Mutations in an antibody Fv designed against an acyl-CoA thioesterase

The starting design is an antibody Fv that sits across two loops and the start of a helix on a YbgC/FadM family acyl-CoA thioesterase from Acetobacteraceae. All structures and outcomes here come from computation, not measurement.

Target: MGAHQIQFRVYYEDTDAGGIVYHARYLGFAERARAEALRGLGISVGDLAHREGIGFVVRQLTVTYHSPLRLDDILSVETVLLELGGARLKLRQEITNCSQGGRRAVVIDVELVCLKQEGMVPVRIKPHHRELLQSLRPSSSE

Starting design: VH: QVQLVQSGAEVKKPGASVKVSCKAFGYTSKDDLYHWVRQAPGQGLEWVGWIDPVFGFSNYAQKFQGRVTMTRDTSISTAYMELSRLRSDDTAVYYCARESHKSGVPYIWGQGTMVTVSS VL: DIQMTQSPSSVSASVGDRVTIACRASESILSYLNWYQQRPGKAPQLLIYAANKLASGVPSRFSGSGSGTDFTLTINSLQPEDFATYYCQQNYGTDLTFGGGTKLEIK

Predicted complex (target, then binder):
Amino acid sequence: MGAHQIQFRVYYEDTDAGGIVYHARYLGFAERARAEALRGLGISVGDLAHREGIGFVVRQLTVTYHSPLRLDDILSVETVLLELGGARLKLRQEITNCSQGGRRAVVIDVELVCLKQEGMVPVRIKPHHRELLQSLRPSSSE
Amino acid sequence: QVQLVQSGAEVKKPGASVKVSCKAFGYTSKDDLYHWVRQAPGQGLEWVGWIDPVFGFSNYAQKFQGRVTMTRDTSISTAYMELSRLRSDDTAVYYCARESHKSGVPYIWGQGTMVTVSS
Amino acid sequence: DIQMTQSPSSVSASVGDRVTIACRASESILSYLNWYQQRPGKAPQLLIYAANKLASGVPSRFSGSGSGTDFTLTINSLQPEDFATYYCQQNYGTDLTFGGGTKLEIK
Repeated sequence: MGAHQIQFRVYYEDTDAGGIVYHARYLGFAERARAEALRGLGISVGDLAHREGIGFVVRQLTVTYHSPLRLDDILSVETVLLELGGARLKLRQEITNCSQGGRRAVVIDVELVCLKQEGMVPVRIKPHHRELLQSLRPSSSE
Repeated sequence: QVQLVQSGAEVKKPGASVKVSCKAFGYTSKDDLYHWVRQAPGQGLEWVGWIDPVFGFSNYAQKFQGRVTMTRDTSISTAYMELSRLRSDDTAVYYCARESHKSGVPYIWGQGTMVTVSS
Repeated sequence: DIQMTQSPSSVSASVGDRVTIACRASESILSYLNWYQQRPGKAPQLLIYAANKLASGVPSRFSGSGSGTDFTLTINSLQPEDFATYYCQQNYGTDLTFGGGTKLEIK
């Protein structure tokens, strides 16, 4: 139970003239999935920004495109915590095509940094948030 | 068992710099932070700052901004704190501590390094 | 900045006594409050974390309580090795802050 999953439908706004999801739209699906994973843990990105002045900002990501998604496909984004440091975390987000038997579509590795929005300086991830984020780790094989 | 071993005592003149090391022995997570905390003679504990040993991100208490630099060398499991433009009121024991990346608790402390600043 | 206030600054007690030390935060820190023991000439050692959880190897005569802004360290049946200075420390914020310390002296 370490992973978070959420489904989206591909709409016209997500596709290019060739009928497949435009490569940059996958980043949007991934971002929404991250926001919902945090919300499921009780961490609202809005509250972080407005009440605490803190944000998790993308520092780096790597996207690997395996197969396309098309109009009206249902996709699933799975979000897993790979690494959690004092001021940073690394997630893997795997996008699968539920309309095509769970075919792997896109894999995204994303590194986020915890920043104080004033000055955009690194800050320590609060222990309460670190405790909650641990539940996104993959289950150990036992 | 985890152990933090710090460099030896230092005597410095005002205006100089000092660099204290903290070497980790035993198993520790690469994701645990290093904290530096100082204690002037007869006084309480004062937080100086932290460093993330993986990426080198750091942040310092406002009092030390501009005078402290924290670095690390992951190949030898060692963190460093350098304090410049030393003053007599920087005389203190400087401790390093490792913060658990899971709990956020500084759970292991080094033995301390006495830094004496005198004319 | 979260300010931590400890009281009393010192206390005299005898072996076998029960001692209570208070710590107050300037704003709610939930239960993210730790207690350290520091013997003379030694580094601090973690006693209690998360307000009420004993660190590994700490005798059960030590206990912690409280949440929000008001916290207490209690030592039941003092032993000779317990005469030391005790610090509370919050780890709720992005920075750490310590209380001023409480020196426990033998009467």

Numbering is sequential along each chain, not by an antibody scheme. Target Arg124 lies amid heavy Leu33, Trp50 and Glu99 and the backbone of light Gly93. On one side, heavy Asp31 and Phe55 meet target Arg88; on the other, light Tyr32 rests against the target helix at Pro127 and His128.

Trial 1. The mutations are heavy Phe57Tyr, heavy Ser103Asp and light Thr94Arg. Heavy Phe57 lies against target Val113 and Pro122, heavy Ser103 grazes target Pro127, and light Thr94 contacts target Val123 and Lys126. If these are introduced, binding is predicted to weaken. The variant cannot be placed reliably, so contacts offer no explanation, and the starting design remains the running best.

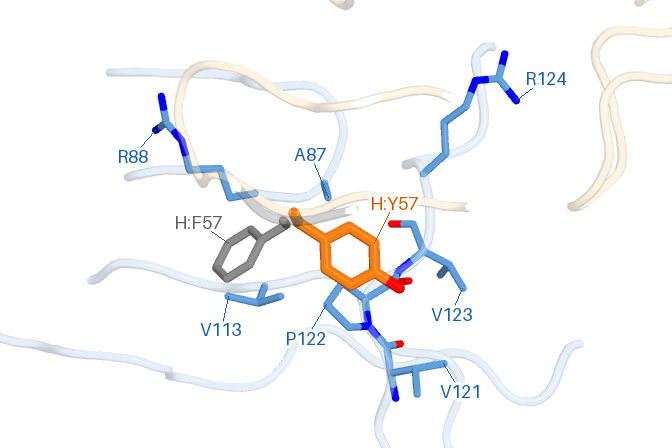
Heavy Phe57Tyr, overlaid on the earlier design's pose, with the old side chain gray, the new one orange and target residues, including Val113 and Pro122, blue. In every panel, a dashed line is a polar contact in that particular model; the text follows the consensus of the predictions, so the two can differ.

Trial 2. Heavy Asp31Glu alters a residue that contacts target Leu84 and Gly85 and forms a salt bridge with target Arg88. Heavy Ser100Leu and light Asp95Leu replace residues that skim target Arg130 and Arg124, respectively. Predicted affinity shows a large decline from the running best. No dependable pose emerges, and the three effects cannot be separated.

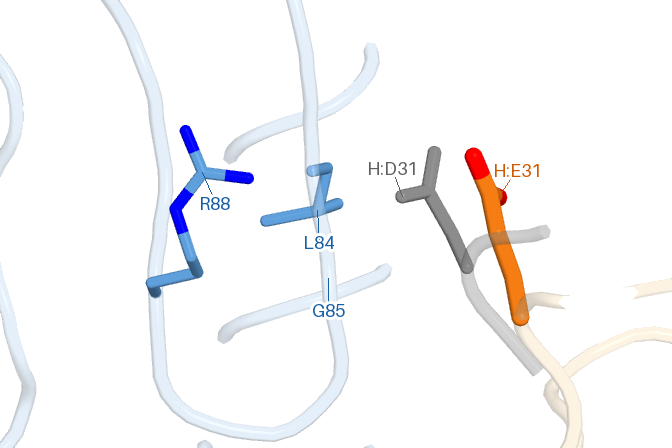
Heavy Asp31Glu with target Leu84, Gly85 and Arg88.

Trial 3. Heavy Gly104Asn adds a side chain where glycine lightly touches target Arg124, Pro127 and Arg130. The mutation appears detrimental to predicted binding. Its new contacts are uncertain, but asparagine may be too large for this space.

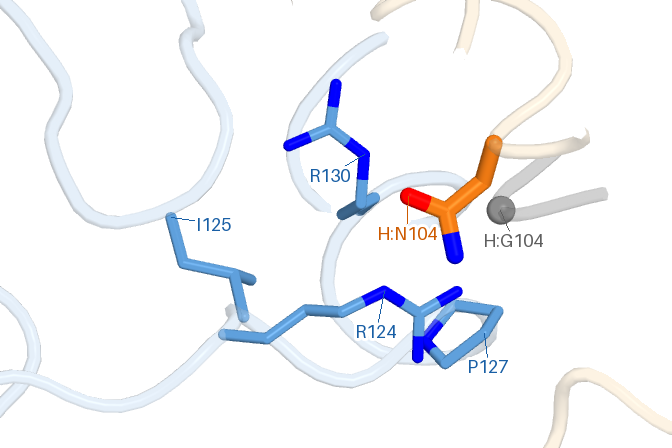
Heavy Gly104Asn with target Arg124, Pro127 and Arg130.

Trial 4. This trial examines heavy Trp50Gln and light Tyr32Val. The tryptophan covers target Ala87 and Pro122 through Arg124; the tyrosine lies on target Pro127 and His128 and hydrogen-bonds to target His128 and Glu131. The prediction is greatly reduced binding. The Fv has no reliable placement, plausibly because smaller side chains cannot replace one or both aromatic surfaces.

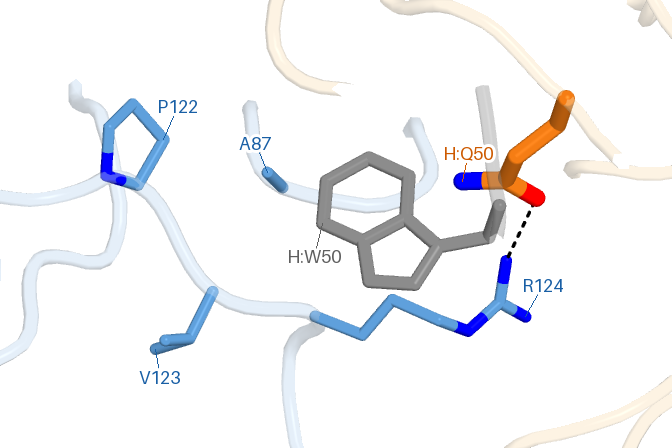
Heavy Trp50Gln with target Ala87, Pro122, Val123 and Arg124.

Trial 5. Heavy Asp31Asn removes the charge paired with target Arg88, while light Thr94Glu adds one beside target Val123 and Lys126. If both are introduced, binding is expected to improve greatly, and this variant becomes the running best. Heavy Asn31 stays against target Leu84 and Gly85 and hydrogen-bonds to target Arg88. Light Glu94 forms a salt bridge with target Lys116, and heavy Phe57 gains contact with target Arg59. Either the neutral amide or the new charge pair could account for the gain.

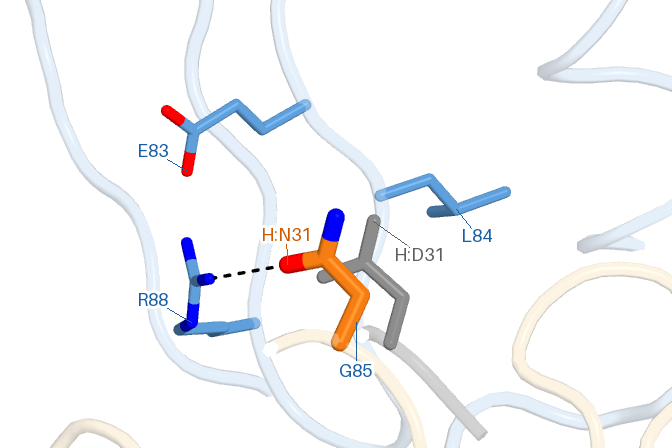
Heavy Asp31Asn with target Glu83, Leu84, Gly85 and Arg88.

Trial 6. Heavy Leu33Val shortens a side chain lying against target Gly86 and Arg124, and heavy Phe55Trp enlarges one touching target Arg59, Arg88, Glu111 and Val113. Computed affinity falls far below that of the running best. Without a trustworthy pose, lost packing and crowding by the larger ring are only possibilities.

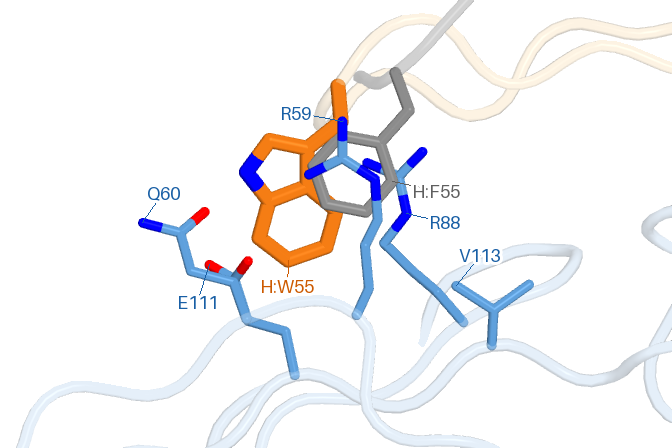
Heavy Phe55Trp with target Arg59, Arg88, Glu111 and Val113.

Trial 7. Heavy Phe55Asp replaces the same ring beside target Arg59 and Arg88, and light Asn91Asp changes a residue whose backbone hydrogen-bonds to target Arg124. The pair appears essentially inconsequential for predicted binding and is not kept. Heavy Asp55 forms salt bridges with target Arg59 and Arg88, as does light Asp91 with target Arg124. Among other shifts, heavy Lys30 loses its salt bridge to target Glu83, and heavy Asn31 trades its hydrogen bond to target Arg88 for bonds to target Glu83 and Gly86. Gains and losses may cancel.

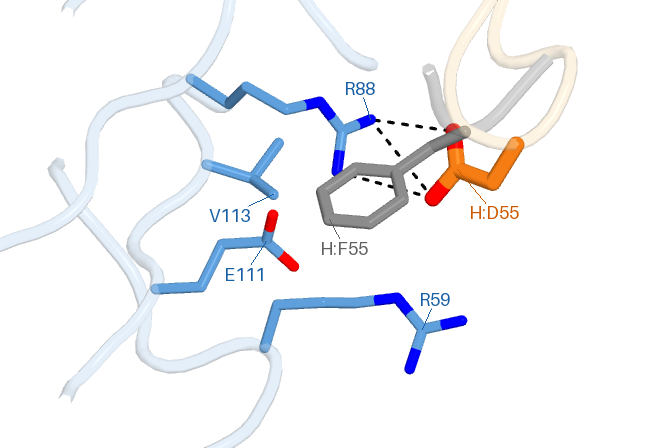
Heavy Phe55Asp with target Arg59, Arg88, Glu111 and Val113.

Trial 8. Heavy Asn31His replaces the amide bonded to target Arg88, and heavy Gly104Gln replaces a glycine whose backbone now hydrogen-bonds to target Arg124. The predicted result is much weaker binding. The complex cannot be modelled with confidence; either larger side chain might fit poorly against the target's loops.

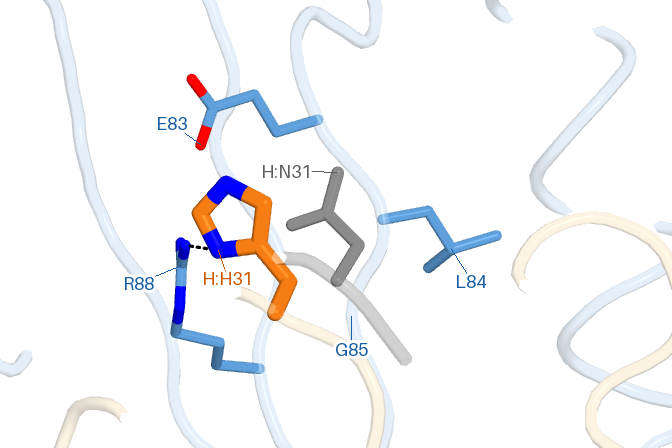
Heavy Asn31His with target Glu83, Leu84, Gly85 and Arg88.

Trial 9. Heavy Gly104Gln is paired with light Gly93Asn. Both glycines hydrogen-bond to target Arg124 through their backbones. If the pair is introduced, binding is predicted to weaken sharply. Light Asn93 keeps its bond, whereas heavy Gln104 instead bonds to the backbone of target Ile125 and contacts target Arg130. Light Tyr32 and Tyr92 lose their packing against target His128, as does light Glu94 against target Lys116, suggesting that added bulk displaces the light chain.

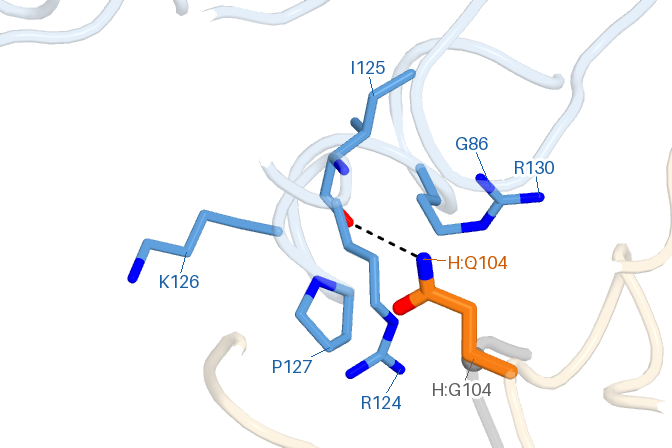
Heavy Gly104Gln with target Arg124, Ile125, Pro127 and Arg130.

Trial 10. Heavy Val54Ala trims a side chain resting on target Arg88. Predicted affinity declines from the running best. Alanine scarcely reaches the arginine, and light Glu94 loses its packing against target Val123, although heavy Asn31 gains a backbone hydrogen bond with target Gly86. Valine probably supplies useful nonpolar contact along the arginine side chain.

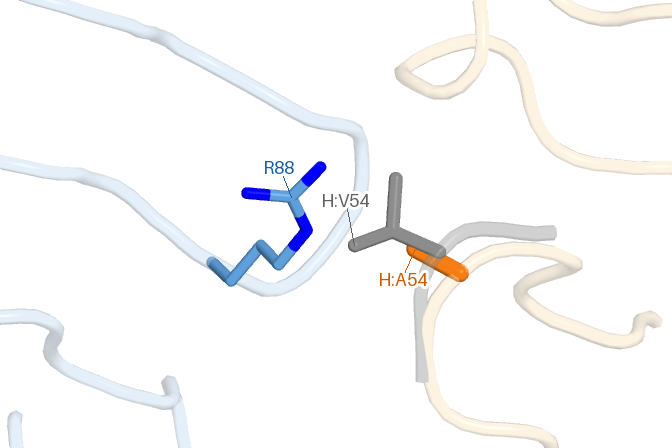
Heavy Val54Ala with target Arg88.

Trial 11. Light Leu30Gly removes a side chain that leans on target His128. It appears strongly detrimental to computed binding. No reliable pose is available, but glycine may both forfeit the helix contact and loosen the loop carrying light Tyr32.

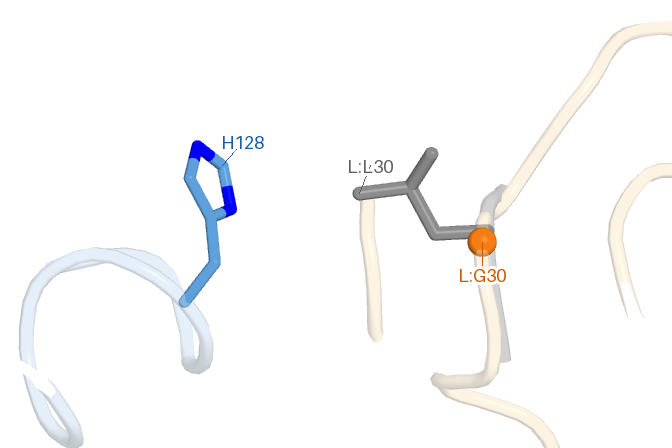
Light Leu30Gly with target His128.

Trial 12. This trial combines heavy Ser103Thr, heavy Gly104Ala and light Glu94Thr. The serine brushes target Pro127 and Arg130, the glycine backbone bonds to target Arg124, and the glutamate contacts target Val123 and pairs with target Lys116. The prediction is enhanced binding, and all three enter the running best. Heavy Ala104 retains the backbone bond and settles against target Pro127 and Arg130, while the backbones of heavy Asn31 and Ser100 gain bonds to target Gly86 and Arg130, respectively. Heavy Thr103 makes little contact, and light Thr94 gives up the salt bridge. A methyl group may fill a space too tight for asparagine or glutamine, although alanine is not tested alone.

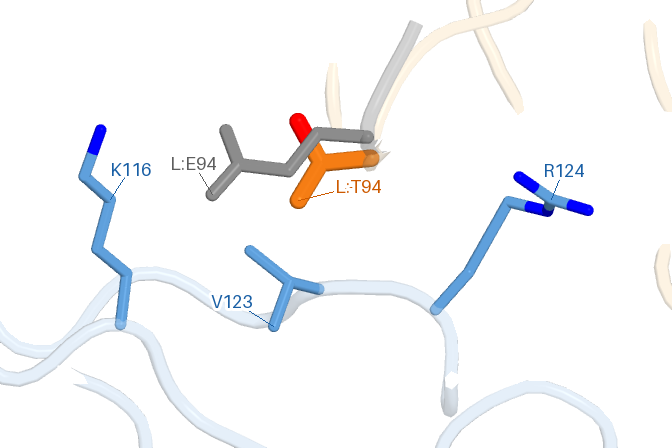
Light Glu94Thr with target Lys116, Val123 and Arg124.

Trial 13. Heavy Asn31Glu lengthens and charges a residue that lies on target Leu84 and Gly85 and hydrogen-bonds to target Gly86 and Arg88. If it is introduced, binding is expected to weaken greatly. The glutamate forms a salt bridge with target Arg137 and bonds to the backbone of target Leu84, but both earlier hydrogen bonds disappear. Heavy Glu99 and Ser100 also lose their bonds to target Arg130. The longer side chain seems to reach a new partner at the expense of the surrounding network.

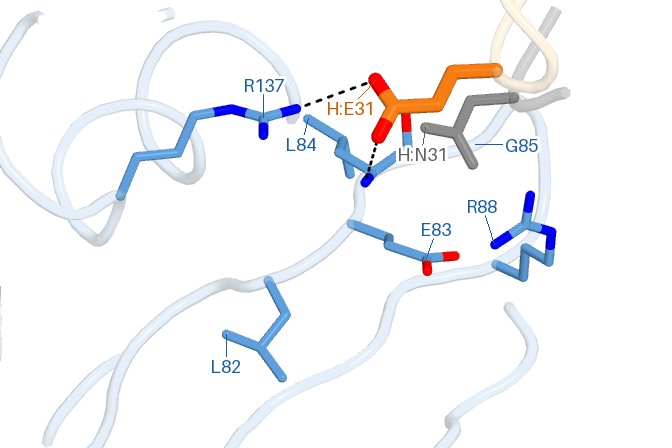
Heavy Asn31Glu with target Glu83, Leu84, Arg88 and Arg137.

Trial 14. The mutations are heavy Ser58Trp, heavy Asn59Ser and light Leu96Tyr. Heavy Ser58 just reaches target Pro122, heavy Asn59 hydrogen-bonds to that proline's backbone, and light Leu96 grazes target Arg124. Modelled affinity drops steeply from the running best. Heavy Trp58 adds little contact, and heavy Ser59 lacks the hydrogen bond. Light Tyr96 presses on target Arg124, while heavy Ala104 loses its bond to that arginine and its packing against target Arg130. The lost bonds may explain the decline, but no single mutation can be blamed.

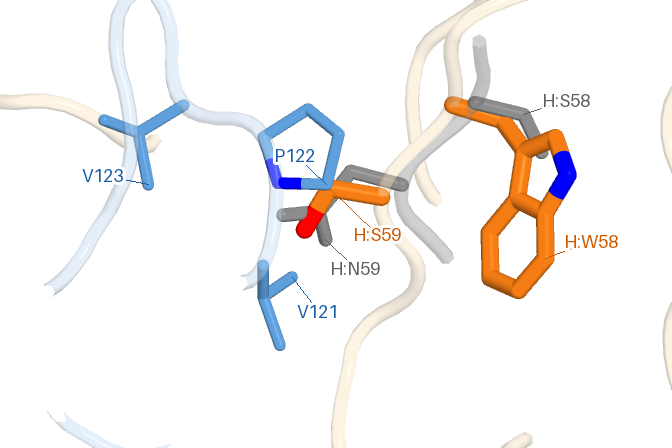
Heavy Asn59Ser and Ser58Trp with target Val121, Pro122 and Val123.

Trial 15. Heavy Phe55Asn replaces the ring that contacts target Arg59, Arg88, Glu111 and Val113. The mutation appears beneficial to predicted binding and is kept. Asparagine only brushes the same residues, so contacts do not explain the gain. A small, neutral, polar group may suit this largely charged patch better than an aromatic ring.

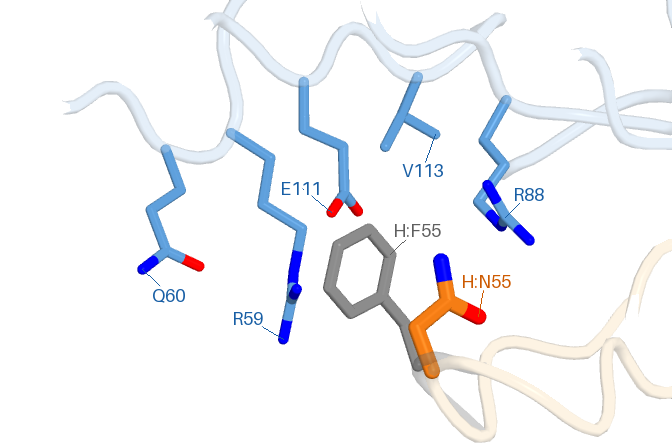
Heavy Phe55Asn with target Arg59, Arg88, Glu111 and Val113.

The overall best design is that of trial 15, carrying heavy Asp31Asn, Phe55Asn, Ser103Thr and Gly104Ala, with the light chain back at its starting sequence. Its interface is modelled with confidence, and it is predicted to bind far better than the starting design.

Final design: VH: QVQLVQSGAEVKKPGASVKVSCKAFGYTSKNDLYHWVRQAPGQGLEWVGWIDPVNGFSNYAQKFQGRVTMTRDTSISTAYMELSRLRSDDTAVYYCARESHKTAVPYIWGQGTMVTVSS VL: DIQMTQSPSSVSASVGDRVTIACRASESILSYLNWYQQRPGKAPQLLIYAANKLASGVPSRFSGSGSGTDFTLTINSLQPEDFATYYCQQNYGTDLTFGGGTKLEIK

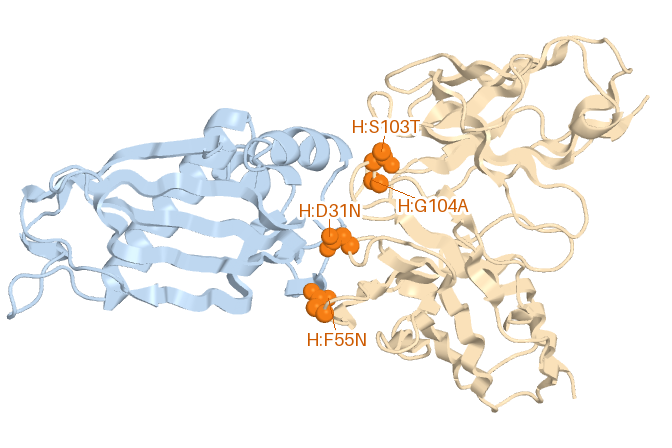
The final complex, with the target pale blue, the binder pale orange and side chains that differ from the start as orange spheres.

The predictions favor a binder that surrounds target Arg124 without crowding it. Heavy Leu33 and Trp50 provide nonpolar packing, heavy Glu99 pairs with target Arg124 and Arg130, and the backbones of heavy Ala104 and light Gly93 supply hydrogen bonds, although the trials do not isolate these contributions. Heavy position 104 appears to need a small residue.

Around target Arg88, the favored arrangement has asparagine at heavy 31 and 55, valine at heavy 54 and a salt bridge from heavy Asp52. The best design also keeps heavy Phe57 and the amide of heavy Asn59 at target Pro122, and retains hydrophobic light Leu30 and aromatic light Tyr32 in the loop facing the target helix.

The predictions disfavor glutamate at heavy 31, amide side chains at heavy 104, and trimming heavy Val54 or light Leu30. Although this surface is rich in arginine, extra salt bridges do not reliably improve computed binding; a close fit that preserves existing hydrogen bonds appears to matter more.